# A nanobody against a Sphingomonadales helix-turn-helix protein

We begin with a 121-residue nanobody that has no settled way of sitting on its target, an HTH myb-type domain-containing protein from Sphingomonadales. Nothing here has been made or measured: structures and outcomes alike are computed.

Target, possibly one domain of the protein: MNTETAPKEAVRKARKYCVAQKARDDRLLRCLRILEAAADEGKECPTNAYLADMLGYAAPNMASGVVSLLETMGFIKVQRGRRNRVVTIVKTGSRTAGTVTSRKPGDWTEDQDAILMDGLAEGVGFTEIGRIVHKSKHACISRFNKLAAEMGEQAI

Starting nanobody: EVQLVESGGGLVQAGGSLRLSCAASGRTYRILAMGWFRQAPGKERTFVARILFGTGKTYYADSVKGRFTISRDNAKNTVYLQMNSLKPEDTAIYYCAAKTPASGLNEYDYWGQGTQVTVSS

The predicted pose of the binder on its target:
């Protein structure tokens, strides 16, 4: 793992981001348009996995960052629940479908989801993944099946 | 269930570059990782690179580190292998592979047909 020189690496990354700034701005606008379309059509808010796919990111957490930035900039308001979110478009007041419930101690975070997916890809069993994310084996199996079903529905 | 189609192979002189593509179609939502493998004439198929779909973490064979880069275009369900500073020993058929929950350790469930890369002196 190559994290030891973070300050120097951050400088190199900042220079790369300056060169790529136009592409980032385009992704912000594309994300906003996707969320607007979902709100206007009364559909549920797209998942971070779907947004990552549509925005060309390798991982869902990068799409989560774009959604958070749109929220910080004031283009959207996000109500986050345990399994979903509702996005309100500030300009129009339109909302994506659904209602949110409070996150509970047994809920899965996006980081836990990523660990689950990568663990399975690496051949780590559900029991050991469960120790890492503090979930039972059966909770991990159930979560993966739900993630796969949700991504399949969003990809249509 | 998942179909993988490679493209971008061809003939290139040593020191040159090629970019391979692997387009995934079908039930792609269950893919956990994708990778590239290669098989030189008379040799066994060997690992080149892979990318994990959860965090985007990448892995490379020692023989290609610093020269090859694997990446993913989430919008198109496509994985790329950028191959720079090519050497004659990189000559092989390159295969794209996908791993799903049914895969065992170091196994891949789905394989493409392969694309030929030939690096001349």
């Amino acid at each position: 793992m190559n994290t030891e020189t973070a300050p120097k690496e951050a400088v190199r990354k900042a220079r790369k981001y300056c060169v790529a700034q136009k592409a980032r701005d385009d992704r912000l606008l594309r994300c906003l348009r996707i969320l607007e379309a979902a709100a206007d059509e009364g559909k549920e808010c797209p998942t971070n996995a779907y947004l990552a796919d549509m925005l060309g990111y390798a991982a869902p957490n990068m799409a989560s960052g774009v959604v958070s930035l749109l929220e910080t900039m004031g283009f959207i308001k996000v109500q986050r629940g345990r399994r979903n979110r509702v996005v309100t478009i500030v300009k129009t007041g339109s909302r994506t479908a659904g209602t949110v419930t409070s996150r509970k101690p047994g809920d899965w975070t996006e980081d836990q989801d990523a660990i689950l997916m990568d663990g399975l890809a690496e051949g780590v069993g559900f029991t050991e993944i469960g120790r890492i994310v503090h979930k039972s084996k059966h909770a991990c199996i159930s979560r993966f099946n739900k993630l796969a079903a949700e991504m399949g529905e969003q990809a249509i | 269930e998942v179909q993988l189609v490679e493209s971008g192979g061809g003939l290139v002189q040593a020191g040159g570059s090629l970019r391979l593509s692997c387009a995934a179609s079908g039930r792609t939502y269950r893919i956990l990782a994708m990778g590239w493998f290669r098989q030189a004439p008379g040799k066994e198929r060997t690992f080149v690179a892979r990318i994990l779909f959860g965090t985007g973490k990448t892995y490379y064979a020692d023989s290609v580190k610093g020269r090859f880069t694997i990446s993913r275009d989430n919008a198109k369900n496509t994985v790329y292998l950028q191959m720079n500073s090519l050497k004659p020993e990189d000559t092989a058929i390159y295969y794209c592979a996908a791993k799903t929950p049914a895969s065992g350790l170091n196994e891949y469930d789905y394989w493409g047909q392969g694309t030929q890369v030939t690096v001349s002196s």

Numbering is sequential along each chain, with no antibody scheme. Every substitution is in the binder, and each round is compared with the working design, the best so far.

## The CDR1 and CDR2 loops

We first try Tyr29Ser/Thr55Ala, in CDR1 and CDR2 respectively, where neither original residue has a reliable partner. The modelled interface improves, and the pair enters the working design. Ser29 lies against target Ala148 and Met151, while the Ala55 backbone hydrogen-bonds to target Asp118. Smaller side chains may let the loops approach, though we cannot credit either alone.

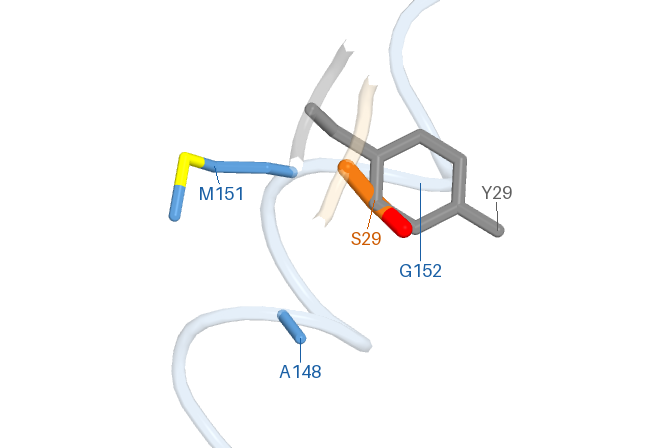
Tyr29Ser near target Ala148, Met151 and Gly152, with the old side chain gray, the new one orange and target residues blue. Here and below, any dashes link polar atoms that lie close in one sampled model; a bond that most other predictions lack is treated as absent in the text.

Next comes Ile31Val/Leu32Arg. Ile31 only grazes target Met117, whereas Leu32 rests on Met117, Leu120, Ala121 and Phe144. The variant scores far below the working design and has no dependable pose. Pushing a charge into that hydrophobic patch is the likelier problem.

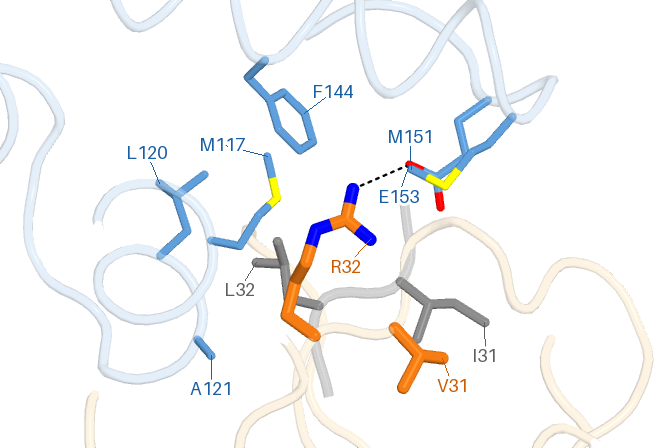
Ile31Val/Leu32Arg near target Met117, Leu120, Ala121 and Phe144.

## CDR1 and the target's C-terminal end

Round three is Thr28Trp/Pro101Met/Leu105Asn. Thr28 has no regular partner; in CDR3, Pro101 touches target Phe144 and Leu105 brushes Glu122. This combination ranks higher, and we keep it.

The pose shifts. Trp28 lies along target Gly152, Glu153 and Gln154, with a backbone hydrogen bond to Gly152. Met101 reaches target Phe144, Leu147 and Ala148, while Asn105 makes no lasting contact. Binder Gly26 gains a backbone bond to target Gln154, and Arg30 a salt bridge to Glu150, although binder Arg30 and Leu32 both leave Phe144. The larger side chains plausibly help by covering more surface.

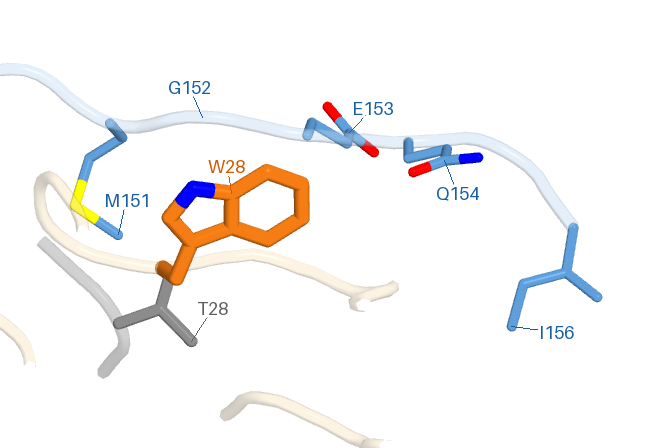
Thr28Trp beside target Met151, Gly152, Glu153 and Gln154.

Now Trp28Thr alone takes the indole away from target residues 152 to 154. The modelled interface deteriorates, so Trp28 stays. Threonine finds no stable partner, the pose moves, and the new Gly26 and Arg30 contacts vanish. Tryptophan thus contributes in its own right, perhaps by steadying the loop.

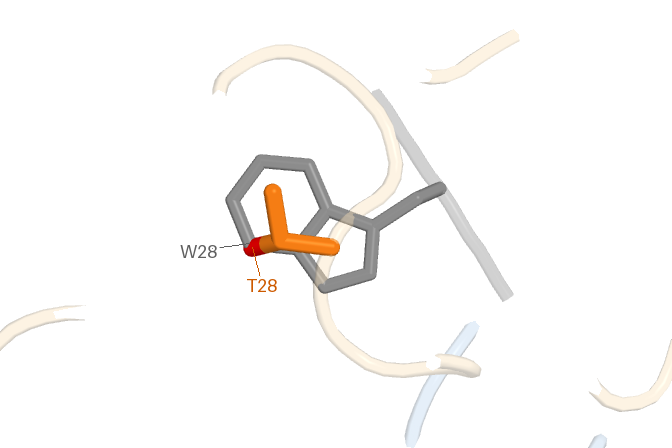
Trp28Thr, with the old binder laid onto the new pose and no target residue near enough to draw.

## CDR1 on the target's helices

Arg30Trp/Leu32Gln replaces an arginine that touches target Met117 and pairs with Glu150, and a leucine lying on Met117, Leu120 and Ala121. The prediction is that this is very harmful, and we discard it. No clear pose remains. A polar amide may suit the leucine's patch poorly, but tryptophan's bulk could also be responsible.

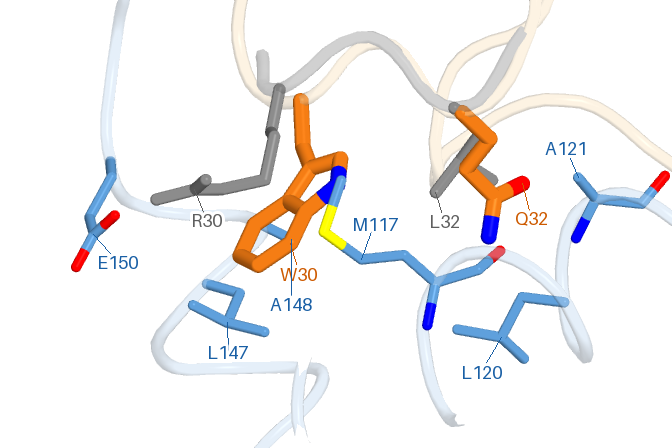
Arg30Trp/Leu32Gln laid onto the earlier pose, near target Met117, Leu120, Ala121 and Glu150.

Arg30Tyr/Tyr59Gly changes the same arginine along with a CDR2 tyrosine that hydrogen-bonds to target Glu122. It ranks lower and is dropped. Tyr30 meets target Ala148 and Met151, but Gly59 holds nothing, and the backbone bonds from binder Gly26 and Trp28 disappear. The ring's packing apparently cannot repay so many lost polar contacts.

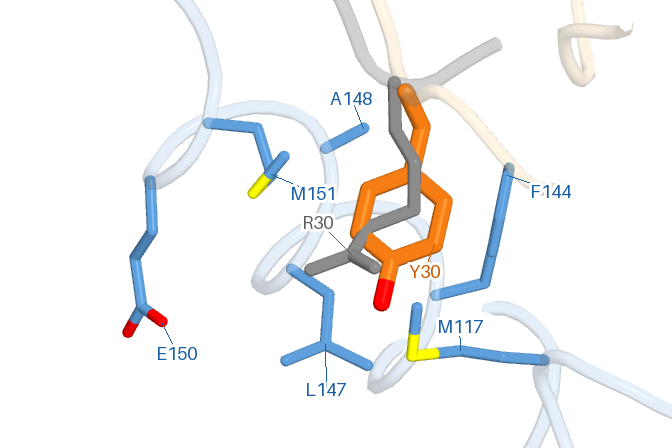
Arg30Tyr among target Met117, Ala148, Glu150 and Met151.

Round seven brings Arg27Pro/Leu32Thr/Tyr59His. Arg27 forms a salt bridge with target Glu153, Leu32 covers its hydrophobic patch, and Tyr59 bonds to Glu122. The trio scores below the working design, which stands. In a shifted pose, all three merely skim the target: Pro27 at Ala155, Thr32 at Met117 and Ala121, His59 at Glu122. Any of these thinner contacts could matter.

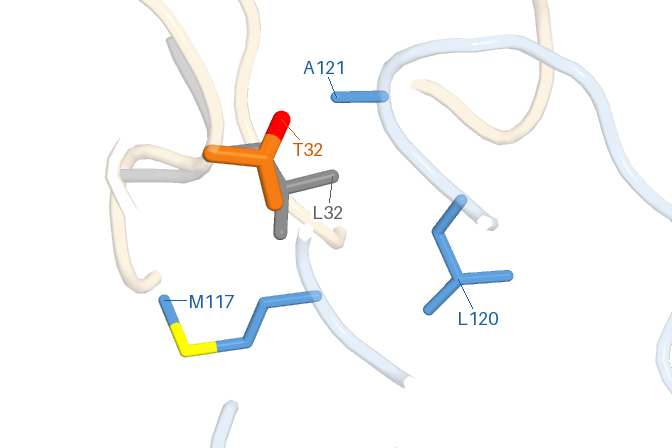
Leu32Thr facing target Met117, Leu120 and Ala121.

What about Leu32Phe by itself, at that same patch of target Met117, Leu120 and Ala121? The modelled interface deteriorates sharply, and we retain leucine. With phenylalanine, the binder cannot be placed reliably. Hydrophobicity alone seems insufficient; the site probably needs leucine's size and shape.

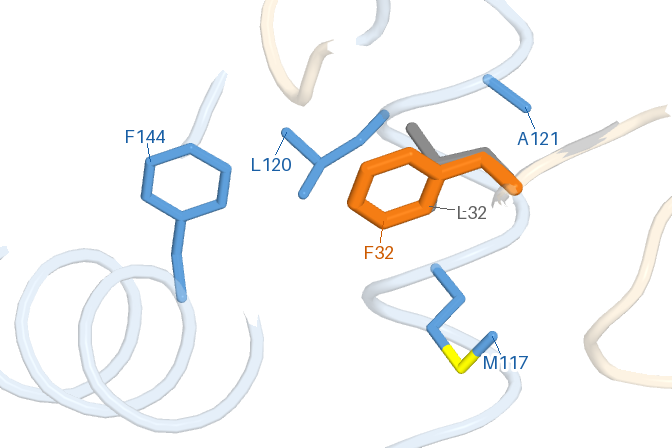
Leu32Phe laid onto the earlier pose, beside target Met117, Leu120, Ala121 and Phe144.

With Arg30Ile/Asn105Pro, we change the arginine touching target Met117 and Glu150, and an asparagine with no regular partner. The pair is predicted to be helpful and joins the working design.

Ile30 nestles among target Met117, Phe144, Leu147, Ala148 and Met151, and Pro105 rests on Glu122. As the pose shifts, binder Ser29 takes over the backbone bond to target Gly152 from Trp28, which now touches Ala155. Binder Gly26 loses its bond, while Arg50 gains a salt bridge to target Glu122. A compact aliphatic group probably suits this nonpolar surface better than arginine or an aromatic ring, though proline may share the credit.

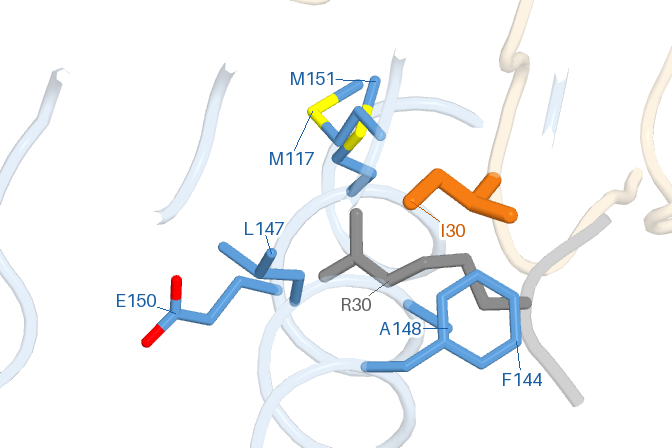
Arg30Ile among target Met117, Phe144, Leu147, Ala148, Glu150 and Met151.

## CDR1 and CDR3 around target Leu120

We then try Ile31Leu/Leu32Met/Ala102Ser. Ile31 grazes target Met117, Leu32 sits on Met117, Leu120 and Ala121, and Ala102 touches Leu120. The result ranks far lower and is set aside. Again there is no trustworthy pose. Methionine may fit less snugly than leucine, or serine's hydroxyl may sit badly against a nonpolar neighbor; the effects cannot be separated.

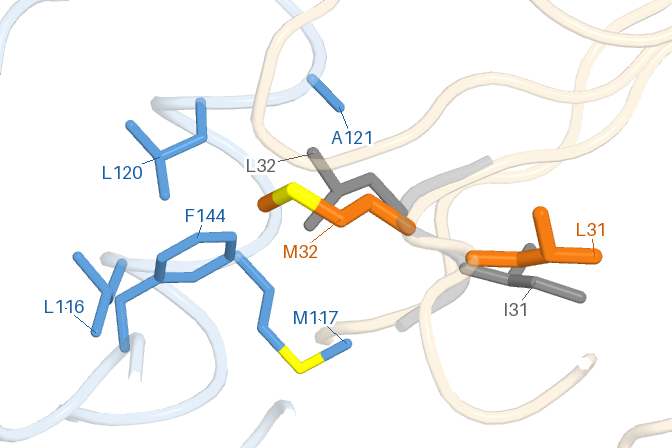
Ile31Leu/Leu32Met laid onto the earlier pose, near target Met117, Leu120, Ala121 and Phe144.

Ala102Pro changes only the alanine against target Leu120. This scores above the working design and is carried forward. Proline touches both Leu120 and Phe144, and binder Leu32 regains Phe144 too. The ring likely adds nonpolar surface while stiffening CDR3.

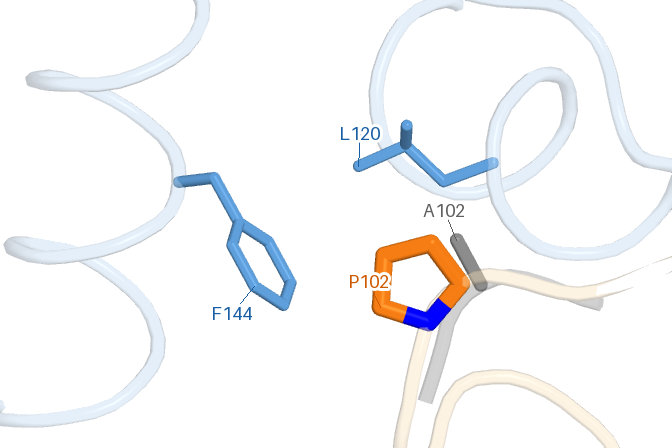
Ala102Pro against target Leu120 and Phe144.

Further along CDR3 comes Gly104Ile, at a glycine in light contact with target Ala121, Glu122 and Gly123. It is predicted to be harmful, so glycine remains. Isoleucine finds no lasting partner. Binder Tyr59 recovers its bond to target Glu122, but Arg50 loses its salt bridge, and Lys99 and Ser103 lose their bonds to the target backbone. The loop may need glycine's small size or flexibility.

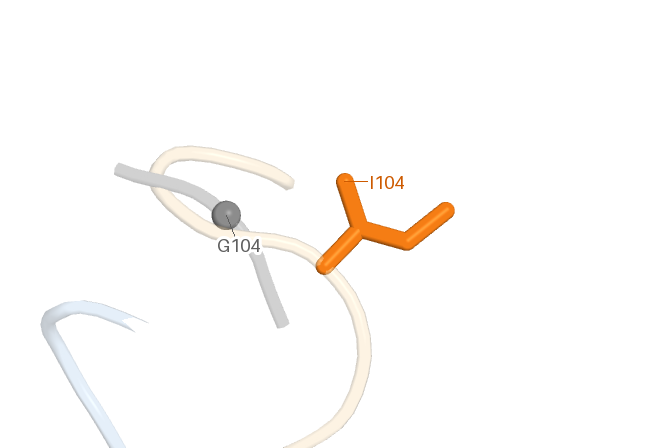
Gly104Ile, with the old binder laid onto the new pose and no target residue near enough to draw.

## CDR2 beside target Asp118 and Glu122

Round thirteen is Ala55Phe/Tyr59His. Ala55 bonds through its backbone to target Asp118, and Tyr59 now only brushes Glu122. The change is predicted to be harmless but brings no gain, and we leave it out. Phe55 keeps the backbone bond and reaches target Asn61, Asp111, Ala114 and Ile115, while His59 hydrogen-bonds to Glu122. The contacts do not explain why these additions earn nothing.

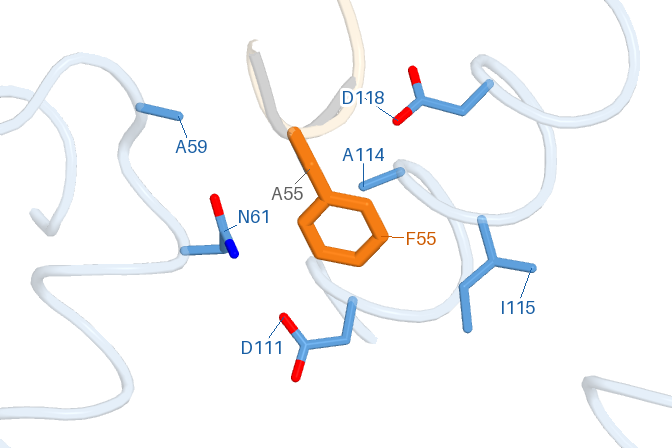
Ala55Phe, with the old binder laid onto the new pose, near target Asn61, Asp111, Ala114, Ile115 and Asp118.

Leu52Asn/Gly104Ala alters a leucine lying across target Asp118 and Glu122, and the glycine beside target residues 121 to 123. It ranks lower and is not adopted. Asn52 still touches Asp118 and, like Tyr59, gains a hydrogen bond to Glu122. Ala104 barely reaches the target, and binder Ser103 loses its backbone bond to target Leu120. Either substitution could have disturbed CDR3.

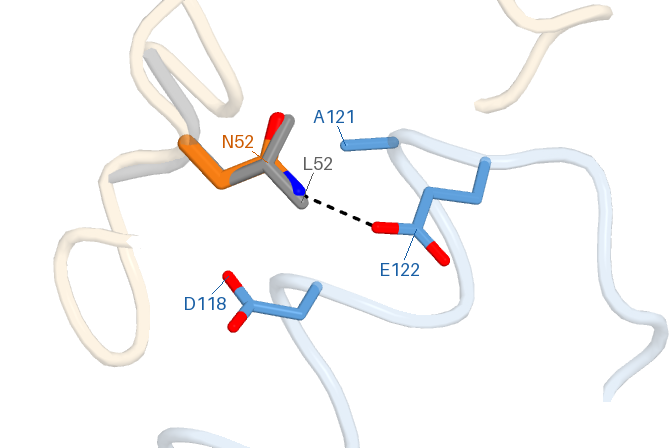
Leu52Asn beside target Asp118, Ala121 and Glu122.

Leu52Asn/Phe53Tyr changes that leucine again, along with a phenylalanine that skims target Met117 and Asp118. The modelled interface deteriorates, leaving the working design unchanged. Tyr53 stays peripheral, and Asn52 and Tyr59 again bond to Glu122, but binder Lys99 and Ser103 lose their bonds to target Ala121 and Leu120. Asparagine is common to both variants, suggesting that leucine's packing is worth more than the hydrogen bonds gained.

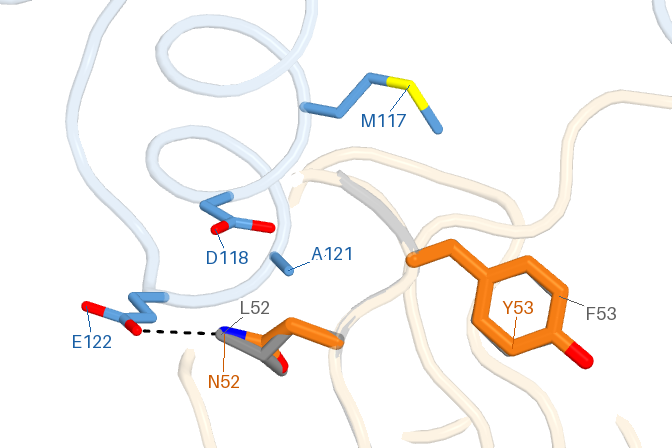
Leu52Asn/Phe53Tyr, with the old binder laid onto the new pose, near target Met117, Asp118, Ala121 and Glu122.

## The whole interface

The best design is the one from round eleven, carrying Thr28Trp/Tyr29Ser/Arg30Ile/Thr55Ala/Pro101Met/Ala102Pro/Leu105Pro. It ranks far higher than the start, though its predicted interface is only moderately certain.

Its sequence: EVQLVESGGGLVQAGGSLRLSCAASGRWSIILAMGWFRQAPGKERTFVARILFGAGKTYYADSVKGRFTISRDNAKNTVYLQMNSLKPEDTAIYYCAAKTMPSGPNEYDYWGQGTQVTVSS

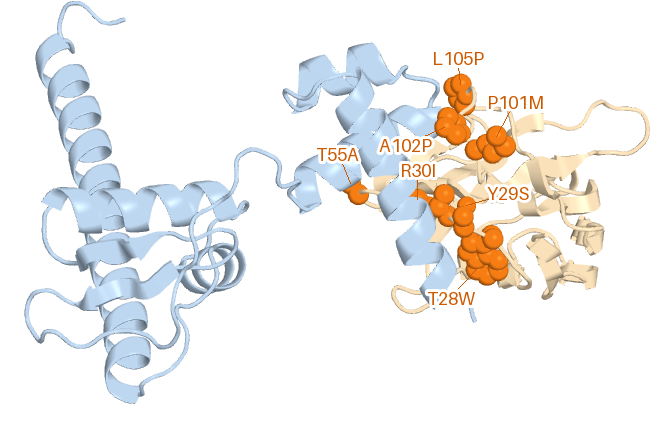
The whole final complex, with the target pale blue, the binder pale orange and side chains that differ from the start as orange spheres.

So what does this target want? The predictions favor closely fitted aliphatic side chains, binder Ile30, Leu32 and Pro102, on the helical surface formed by target Met117, Leu120, Ala121, Phe144, Leu147, Ala148 and Met151. At its edge, they favor the large Trp28 beside a small Ser29, whose backbone bonds to target Gly152.

Polar contacts complete the modelled interface. Target Asp118 takes backbone bonds from binder Gly54 and Ala55, and target Glu122 pairs with Arg50 while Leu52 and Pro105 rest against it. Binder Lys99 bonds to the backbone of target Ala121, and Ser103 to that of Leu120 and Gly123.

The predictions argue most strongly against replacing binder Leu32: every variant that does so ranks lower, although only phenylalanine is tried alone. They also favor keeping Gly104 and avoiding asparagine at 52, and they show no reward for pairing phenylalanine at 55 with histidine at 59.